A binder for the DUF2262 domain-containing protein of Ruminococcus faces a mixed chemical problem. The site, made mostly of strands and loops, interleaves carboxylates with tyrosine rings, so a partner must accommodate both exposed charge and flat, partly nonpolar surfaces. The binder here is a nanobody (VHH). All structures and binding effects described come from computation, not measurement.

Target sequence: MFGKKEQPPQPQTPQRVYIDTPFGQFTDYYEQHNNPSCCNVFDWYEDDGEPLEVTVFYDDPVAKTADKGFEALGRFLADKANVDYRVKMAALDALADSEGFIPDENGMLTSKSLFLDGMRIEYIEIDREGNAEFGIYECRAQDVRMVAVTLTDKGTFEVKVSRYGEEEW

Starting nanobody: EVQLVESGGGLVQPGGSLRLSCAASDYLFSLRLMGWYRQAPGKGREFVAAISSRRRTGYADSVKGRFTISRDNSKNTVYLQMNSLRAEDTAVYYCAATGPERNKYTYWGQGTQVTVSS

Structure prediction before any mutation:
């Protein structure tokens, strides 16, 4: 997993392993991280210069294949604006439901449309069945929310909202 | 295994400044949500600041305008610049990072003590 023994991460970078896919060359996580997936970065938002990381889990980690995952990725890349909007709306609906109404960074109650404008998808993870988790780190709410929006292979949304202190400490 | 190591804490006068660092052991650091949390004696853990993989930042109201979070992905390090320190900022400061489950903080450092007193 880690190639470094006792050293802090600063002085070393692990050797990357790559695989070829229909969407270009992906970094393989299985060999170095015992994680049966691969990742690459994509231009999702043209205006901010920050590429979006996409992870695709293998359906066969020995063969390093991910047919359903790459099919789903193809659909998302072909329709980025609509996927982006629908994912964000699912996130906003869940934030309001789980917290009631959400004050903005100034403590003012705001509309979904204004809150939407500042929202960004941070990552996409696609499982071996083609279900895709879109991660949103909403840092403008009164407390930080980590929102995982899953778009299932059936086209439905499932949303999990996490907040400060929910990790094992 | 990911390890987070905080440094930069210490004793400082009110109105002073400190810069905390948190070094991560995993080169996937650039893909993680990173946060700073603090715990004062007899109190629960409280959010201080967070920075996303896309460098989107958020701050607790009590520190806005005084604290700045930043990240240097080439060094796998997140920073917390703390200016205009007050006695109520006294706490153990913890660094946190999301792990494979990117919707929760999985990794926590051991903490670094910040003490603000005259």
């Amino acid at each position: 997993m880690f190639g470094k023994k006792e050293q802090p991460p600063q002085p070393q970078t692990p050797q990357r392993v790559y695989i070829d896919t229909p969407f270009g060359q992906f970094t393989d996580y299985y060999e170095q991280h015992n994680n049966p997936s691969c990742c690459n970065v994509f231009d999702w938002y043209e205006d901010d210069g920050e590429p979006l990381e996409v992870t695709v889990f293998y359906d066969d980690p020995v063969a390093k294949t991910a047919d359903k995952g790459f099919e789903a990725l193809g659909r998302f890349l072909a329709d980025k604006a609509n996927v982006d909007y629908r994912v964000k709306m699912a996130a906003l609906d869940a934030l309001a439901d789980s917290e009631g109404f959400i004050p903005d960074e100034n403590g003012m109650l705001t509309s979904k449309s204004l809150f939407l404008d500042g929202m960004r998808i941070e990552y996409i993870e696609i499982d071996r069945e083609g279900n895709a988790e879109f991660g949103i780190y909403e840092c403008r709410a009164q407390d930080v929310r980590m929102v995982a929006v899953t778009l299932t292979d059936k086209g439905t949304f499932e949303v999990k909202v996490s907040r400060y202190g929910e990790e094992e400490w | 295994e990911v390890q987070l190591v905080e440094s930069g804490g210490g004793l400082v006068q009110p109105g002073g400044s400190l810069r905390l660092s948190c070094a991560a052991s995993d080169y996937l650091f650039s893909l993680r949500l990173m946060g700073w949390y603090r715990q004062a004696p007899g109190k629960g853990r409280e959010f201080v600041a967070a920075i996303s993989s896309r460098r989107r930042t958020g701050y607790a109201d009590s520190v806005k305008g005084r604290f700045t979070i930043s990240r240097d992905n080439s060094k796998n390090t997140v920073y917390l610049q703390m200016n205009s320190l007050r006695a109520e900022d006294t706490a153990v400061y913890y660094c946190a990072a999301t792990g494979p489950e990117r919707n929760k903080y999985t990794y926590w450092g051991q903490g670094t003590q910040v003490t603000v007193s005259s």

Residues are numbered sequentially along each chain, not by an antibody scheme. Each design mutates the baseline, the best binder so far.

## Design 1: position 29

The mutation p.Phe29His replaces a CDR1 ring with no stable target contact. Predicted binding is tighter, and this design becomes the baseline. His29 rests against target Tyr29, the pose shifts, and binder Arg32 gains a salt bridge to target Glu125. The smaller, polar ring may suit this mixed surface better.

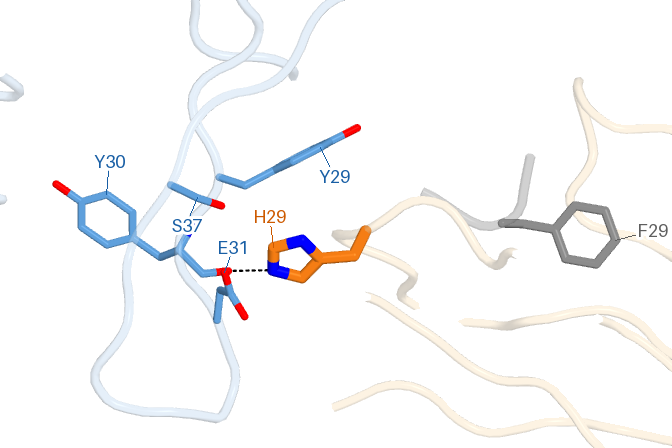
Mutation p.Phe29His near target Tyr29, with the old binder overlaid on the new pose, the old side chain gray, the new orange and target residues blue. In every panel, a dashed line is a polar contact in that particular model; a bond that most other predictions lack is treated as absent in the text.

## Design 2: positions 33 and 35

In CDR1, p.Leu33Phe + p.Gly35Glu alters a leucine touching target Tyr137, Val144, Met146 and Tyr164, and a glycine whose backbone hydrogen-bonds to Tyr164. This variant is a weaker predicted binder and is dropped. Both new residues meet target Arg145, Glu35 through a salt bridge, but the pose shifts and several Tyr164 contacts vanish. The added bulk may displace the binder.

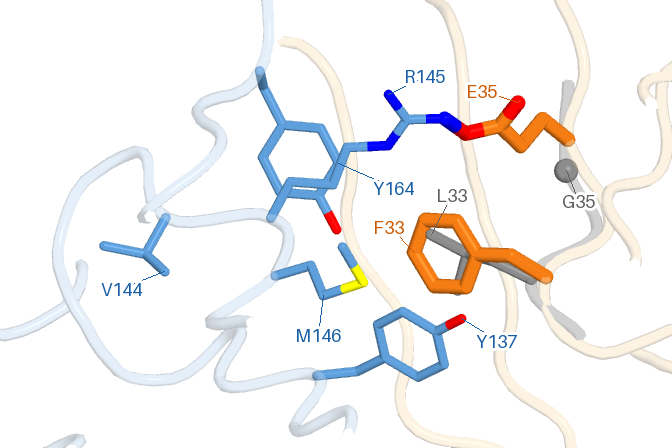
Mutations p.Leu33Phe + p.Gly35Glu beside target Tyr137, Arg145 and Tyr164.

## Design 3: positions 26 and 103

Next, p.Asp26Met + p.Asn103Gln changes a CDR1 aspartate grazing target Gln12 and a CDR3 asparagine hydrogen-bonded to target Tyr123. The binder is expected to match the baseline, which stands. Met26 finds no lasting partner and Gln103 preserves the hydrogen bond, probably leaving the interface much as before.

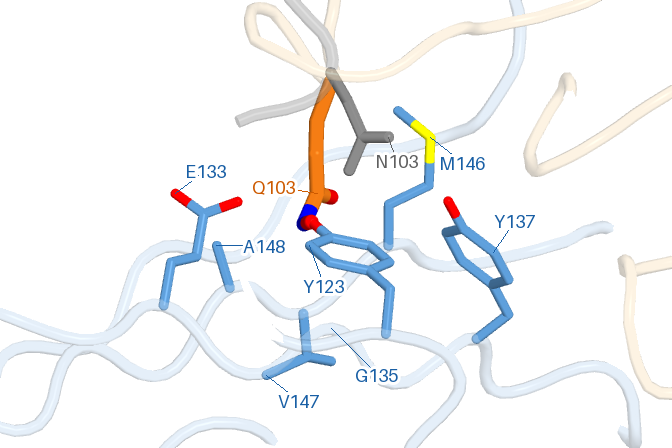
Mutation p.Asn103Gln near target Tyr123 and Met146.

## Design 4: positions 28 and 101

The pair p.Leu28Val + p.Glu101Leu replaces a CDR1 contact with target Pro14 and a CDR3 contact with target Asn35. Assessed computationally, it performs like the baseline and is not retained. In a shifted pose, Val28 meets target Tyr29 and Leu101 meets target Thr55 and Phe57, apparently exchanging contacts of similar worth.

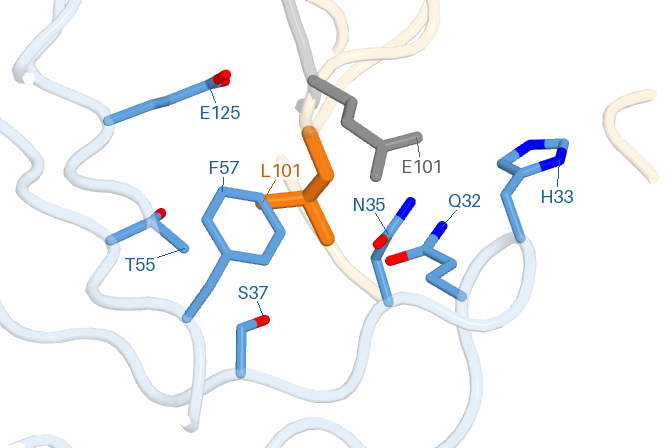
Mutation p.Glu101Leu among target Asn35, Thr55, Phe57 and Glu125.

## Design 5: positions 32 and 100

In p.Arg32Pro + p.Pro100Gly, the outgoing arginine forms salt bridges with target Glu53 and Glu125 and touches Tyr123 and Tyr137; the CDR3 proline only brushes Glu125. The pair may leave the binder equally potent, by prediction, so the baseline stays. Pro32 retains both tyrosine contacts, while Gly100 contributes little. The salt bridges seem dispensable, perhaps because pairing exposed charges costs hydration.

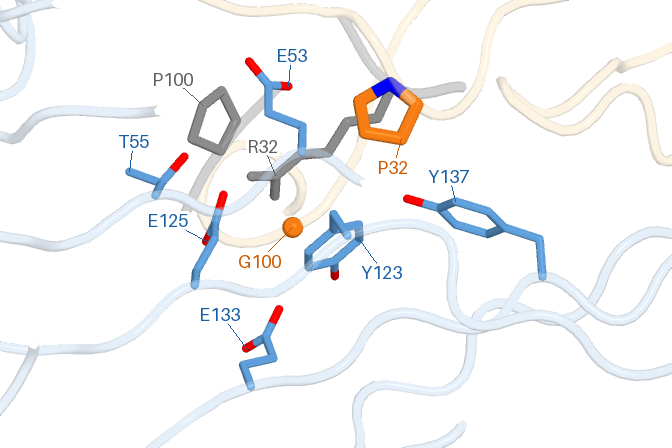
Mutations p.Arg32Pro + p.Pro100Gly near target Glu53, Tyr123, Glu125 and Tyr137.

## Design 6: position 101

The mutation p.Glu101Gly removes the side chain lying against target Asn35, at a position whose backbone hydrogen-bonds to target Glu125. When it is introduced, modelled binding is essentially unchanged, and the baseline remains. Glycine keeps that bond, as leucine does, suggesting that the backbone matters more here than the side chain.

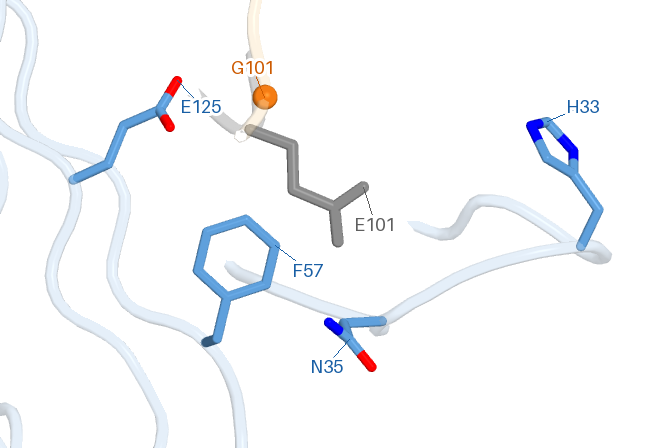
Mutation p.Glu101Gly near target Asn35 and Glu125.

## Design 7: positions 32 and 53

The pair p.Arg32Gln + p.Ser53Leu replaces the salt-bridging arginine and a CDR2 serine hydrogen-bonded to target Glu122. Binding is predicted to tighten, and both mutations enter the baseline. Gln32 keeps the contacts with target Tyr123 and Tyr137, and Leu53 bonds to Glu122 through its backbone. The pose shifts, bringing binder Leu28 against target His33 and the binder's Ser30 backbone to target Glu53. This reseating may explain the gain, which neither mutation can claim alone.

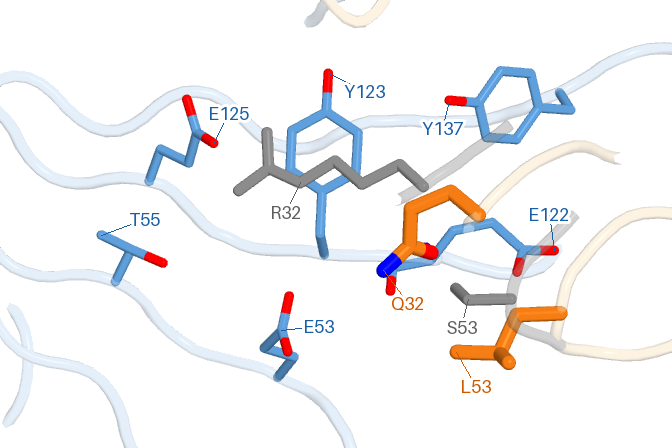
Mutations p.Arg32Gln + p.Ser53Leu beside target Glu122, Tyr123 and Tyr137.

## Design 8: positions 32 and 53

With p.Gln32Pro + p.Leu53Phe, the glutamine against the two target tyrosines and the leucine backbone-bonded to target Glu122 change again. The variant is a stronger predicted binder and becomes the baseline. Those contacts persist, Phe53 adds one with target Glu50, and binder Asp61 hydrogen-bonds to target Gln142. Proline may stiffen CDR1 while phenylalanine covers more surface, although their contributions are not separated.

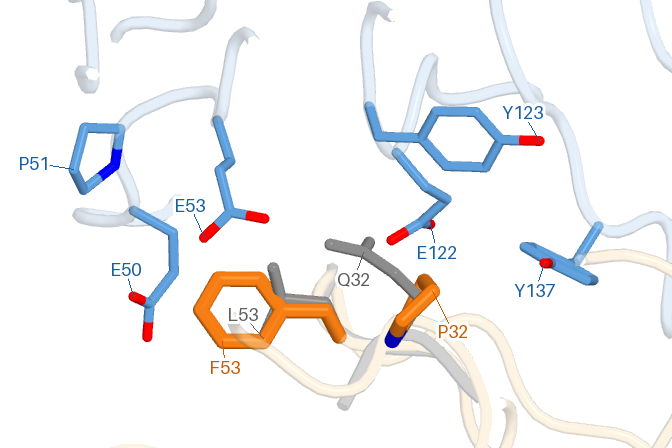
Mutations p.Gln32Pro + p.Leu53Phe near target Glu50, Glu122, Tyr123 and Tyr137.

## Design 9: positions 56 and 105

The pair p.Arg56His + p.Tyr105Asp replaces a CDR2 arginine lying against the like-charged target Arg120 and a CDR3 tyrosine against target Tyr164. The binder is computed to underperform the baseline and is set aside. The pose shifts; His56 touches target Arg120 and Cys139, but Asp105 has no stable partner. Lost aromatic packing may outweigh any relief of repulsion.

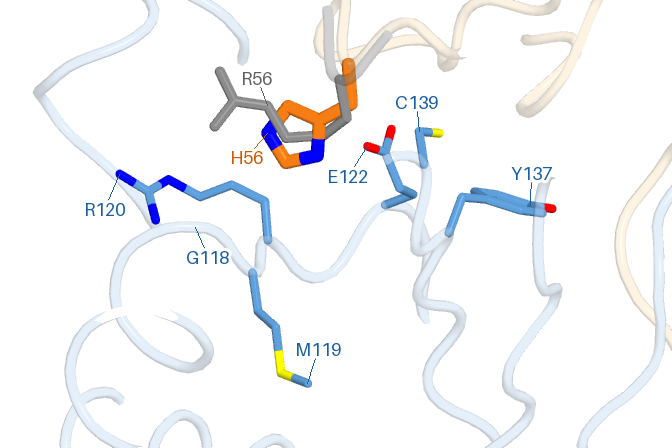
Mutation p.Arg56His near target Arg120 and Cys139.

## Design 10: position 103

The mutation p.Asn103Val changes a residue now touching target Met146 and Ser162. In the computed assessment it falls short of the baseline, which is kept. Val103 reaches only Ser162, and binder Leu28 leaves target His33. Since glutamine is tolerated in an earlier baseline, an amide may suit this position better than a branched hydrocarbon.

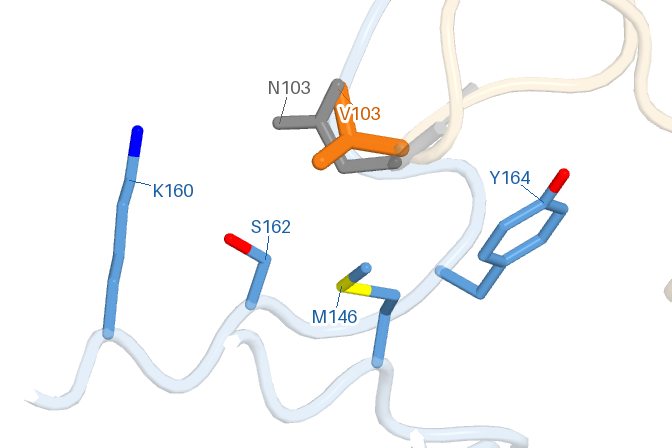
Mutation p.Asn103Val near target Met146 and Ser162.

## Design 11: positions 33 and 56

In p.Leu33Ile + p.Arg56Lys, the original leucine touches target Tyr137, Val144 and Tyr164, and the arginine adjoins target Arg120. Predictions suggest the pair renders the binder less potent, and it is dropped. Lys56 gains a salt bridge to target Glu138, but Ile33 misses Tyr164 and binder Phe47 leaves target Val144. The new charge pair apparently cannot offset poorer packing.

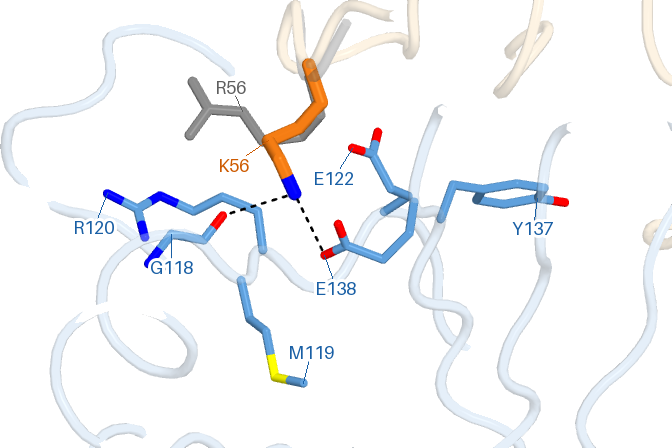
Mutation p.Arg56Lys near target Gly118, Arg120 and Glu138.

## Design 12: positions 52 and 53

The pair p.Ser52Pro + p.Phe53Pro alters two CDR2 residues hydrogen-bonded to target Glu122, the second also touching target Glu50. Its introduction weakens modelled binding, so the baseline stands. Both prolines meet target Tyr137, and neither bonds to Glu122. Proline has no hydroxyl or backbone NH to offer a carboxylate, a likely cause.

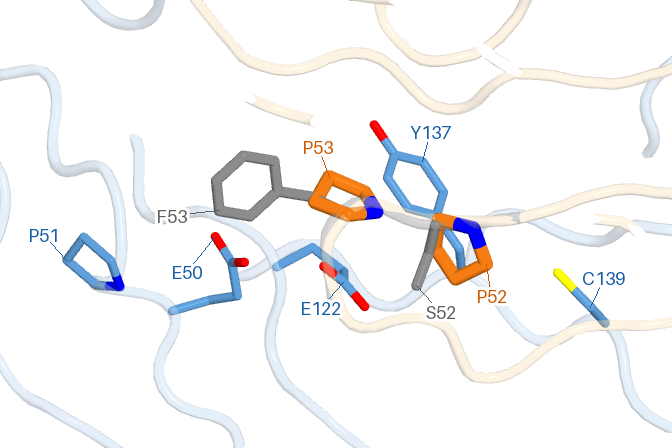
Mutations p.Ser52Pro + p.Phe53Pro near target Glu50, Glu122 and Tyr137.

## Design 13: positions 102 and 105

In CDR3, p.Arg102Glu + p.Tyr105Phe changes an arginine that pairs with target Glu125, touches Tyr123 and backbone-bonds to Tyr137, along with the tyrosine against target Tyr164. Predicted binding is far looser, and the design is discarded. Phe105 retains its contact, whereas Glu102 loses all three and merely grazes Tyr164. Charge reversal near Glu125 is the likelier cause, though it is not isolated.

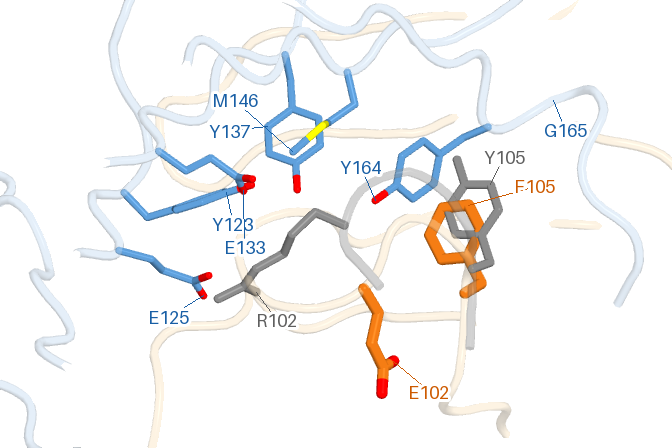
Mutations p.Arg102Glu + p.Tyr105Phe near target Tyr123, Glu125 and Tyr164.

## Design 14: positions 56 and 105

The pair p.Arg56Gly + p.Tyr105Asn replaces the residues against target Arg120 and Tyr164. This variant is expected to bind more weakly and is not kept. In a shifted pose, Gly56 scarcely reaches target Cys139 and Asn105 holds no contact. As in design 9, shorter side chains probably sacrifice useful packing.

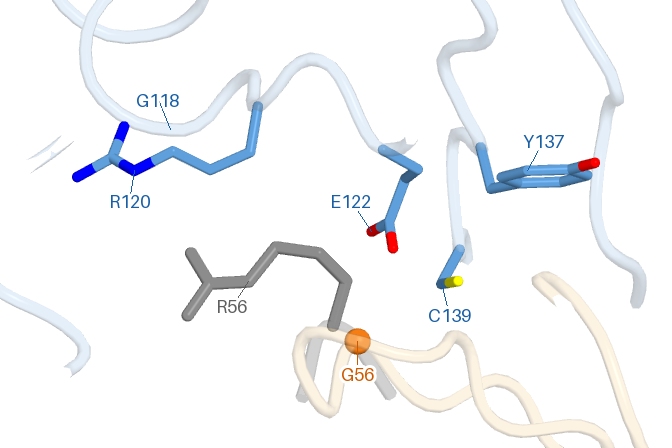
Mutation p.Arg56Gly near target Arg120 and Cys139.

## Design 15: position 102

The mutation p.Arg102Lys exchanges the arginine engaging target Tyr123, Glu125 and Tyr137. The binder matches the baseline in prediction, so arginine stays. Lys102 preserves all three interactions and adds a backbone bond to target Tyr164, suggesting that either long cation serves. Binder Asn103 loses target Met146 without evident cost, so that contact alone hardly explains design 10.

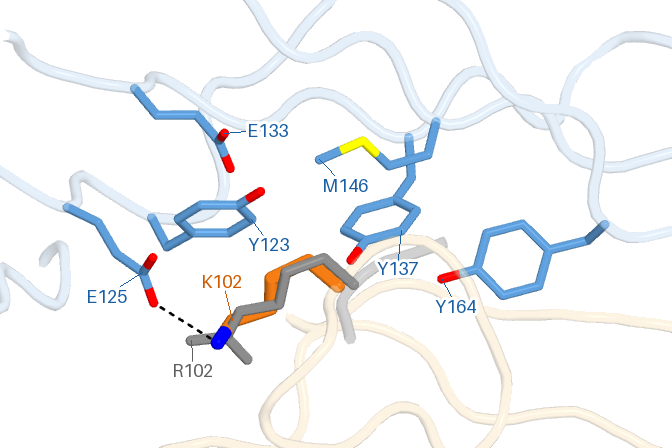
Mutation p.Arg102Lys among target Tyr123, Glu125, Tyr137 and Tyr164.

## What the target favors

The best binder is design 8, carrying p.Phe29His + p.Arg32Pro + p.Ser53Phe relative to the start. It is predicted to bind far better than the starting nanobody, with a confidently modelled interface.

Final sequence: EVQLVESGGGLVQPGGSLRLSCAASDYLHSLPLMGWYRQAPGKGREFVAAISFRRRTGYADSVKGRFTISRDNSKNTVYLQMNSLRAEDTAVYYCAATGPERNKYTYWGQGTQVTVSS

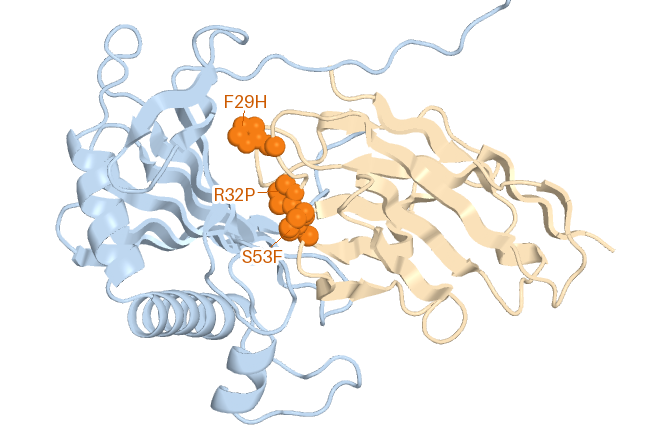
The final complex, with the target pale blue, the binder pale orange and side chains differing from the start as orange spheres.

In CDR1, the predictions favor histidine at 29, facing target Tyr29 and Glu53; an uncharged residue such as proline at 32, against target Tyr123 and Tyr137; and leucine at 33, against target Tyr137, Val144 and Tyr164. In CDR2, they favor hydrogen-bond donors toward target Glu122, with serine at 52 and phenylalanine at 53. Binder Arg54 and Arg55, never varied, pair with target Asp48 and Glu50. In CDR3, they favor arginine or lysine at 102 for target Glu125, an amide at 103, and tyrosine at 105 against target Tyr164. Framework Tyr37, Arg45 and Trp108, also untested, cover target Trp169.

The predictions disfavor valine at 103 and, on evidence from paired mutations only, an acid at 102, prolines at 52 and 53, added bulk at 33 and 35, and replacing binder Arg56 or Tyr105. They give little reason to add a salt bridge at the expense of existing packing.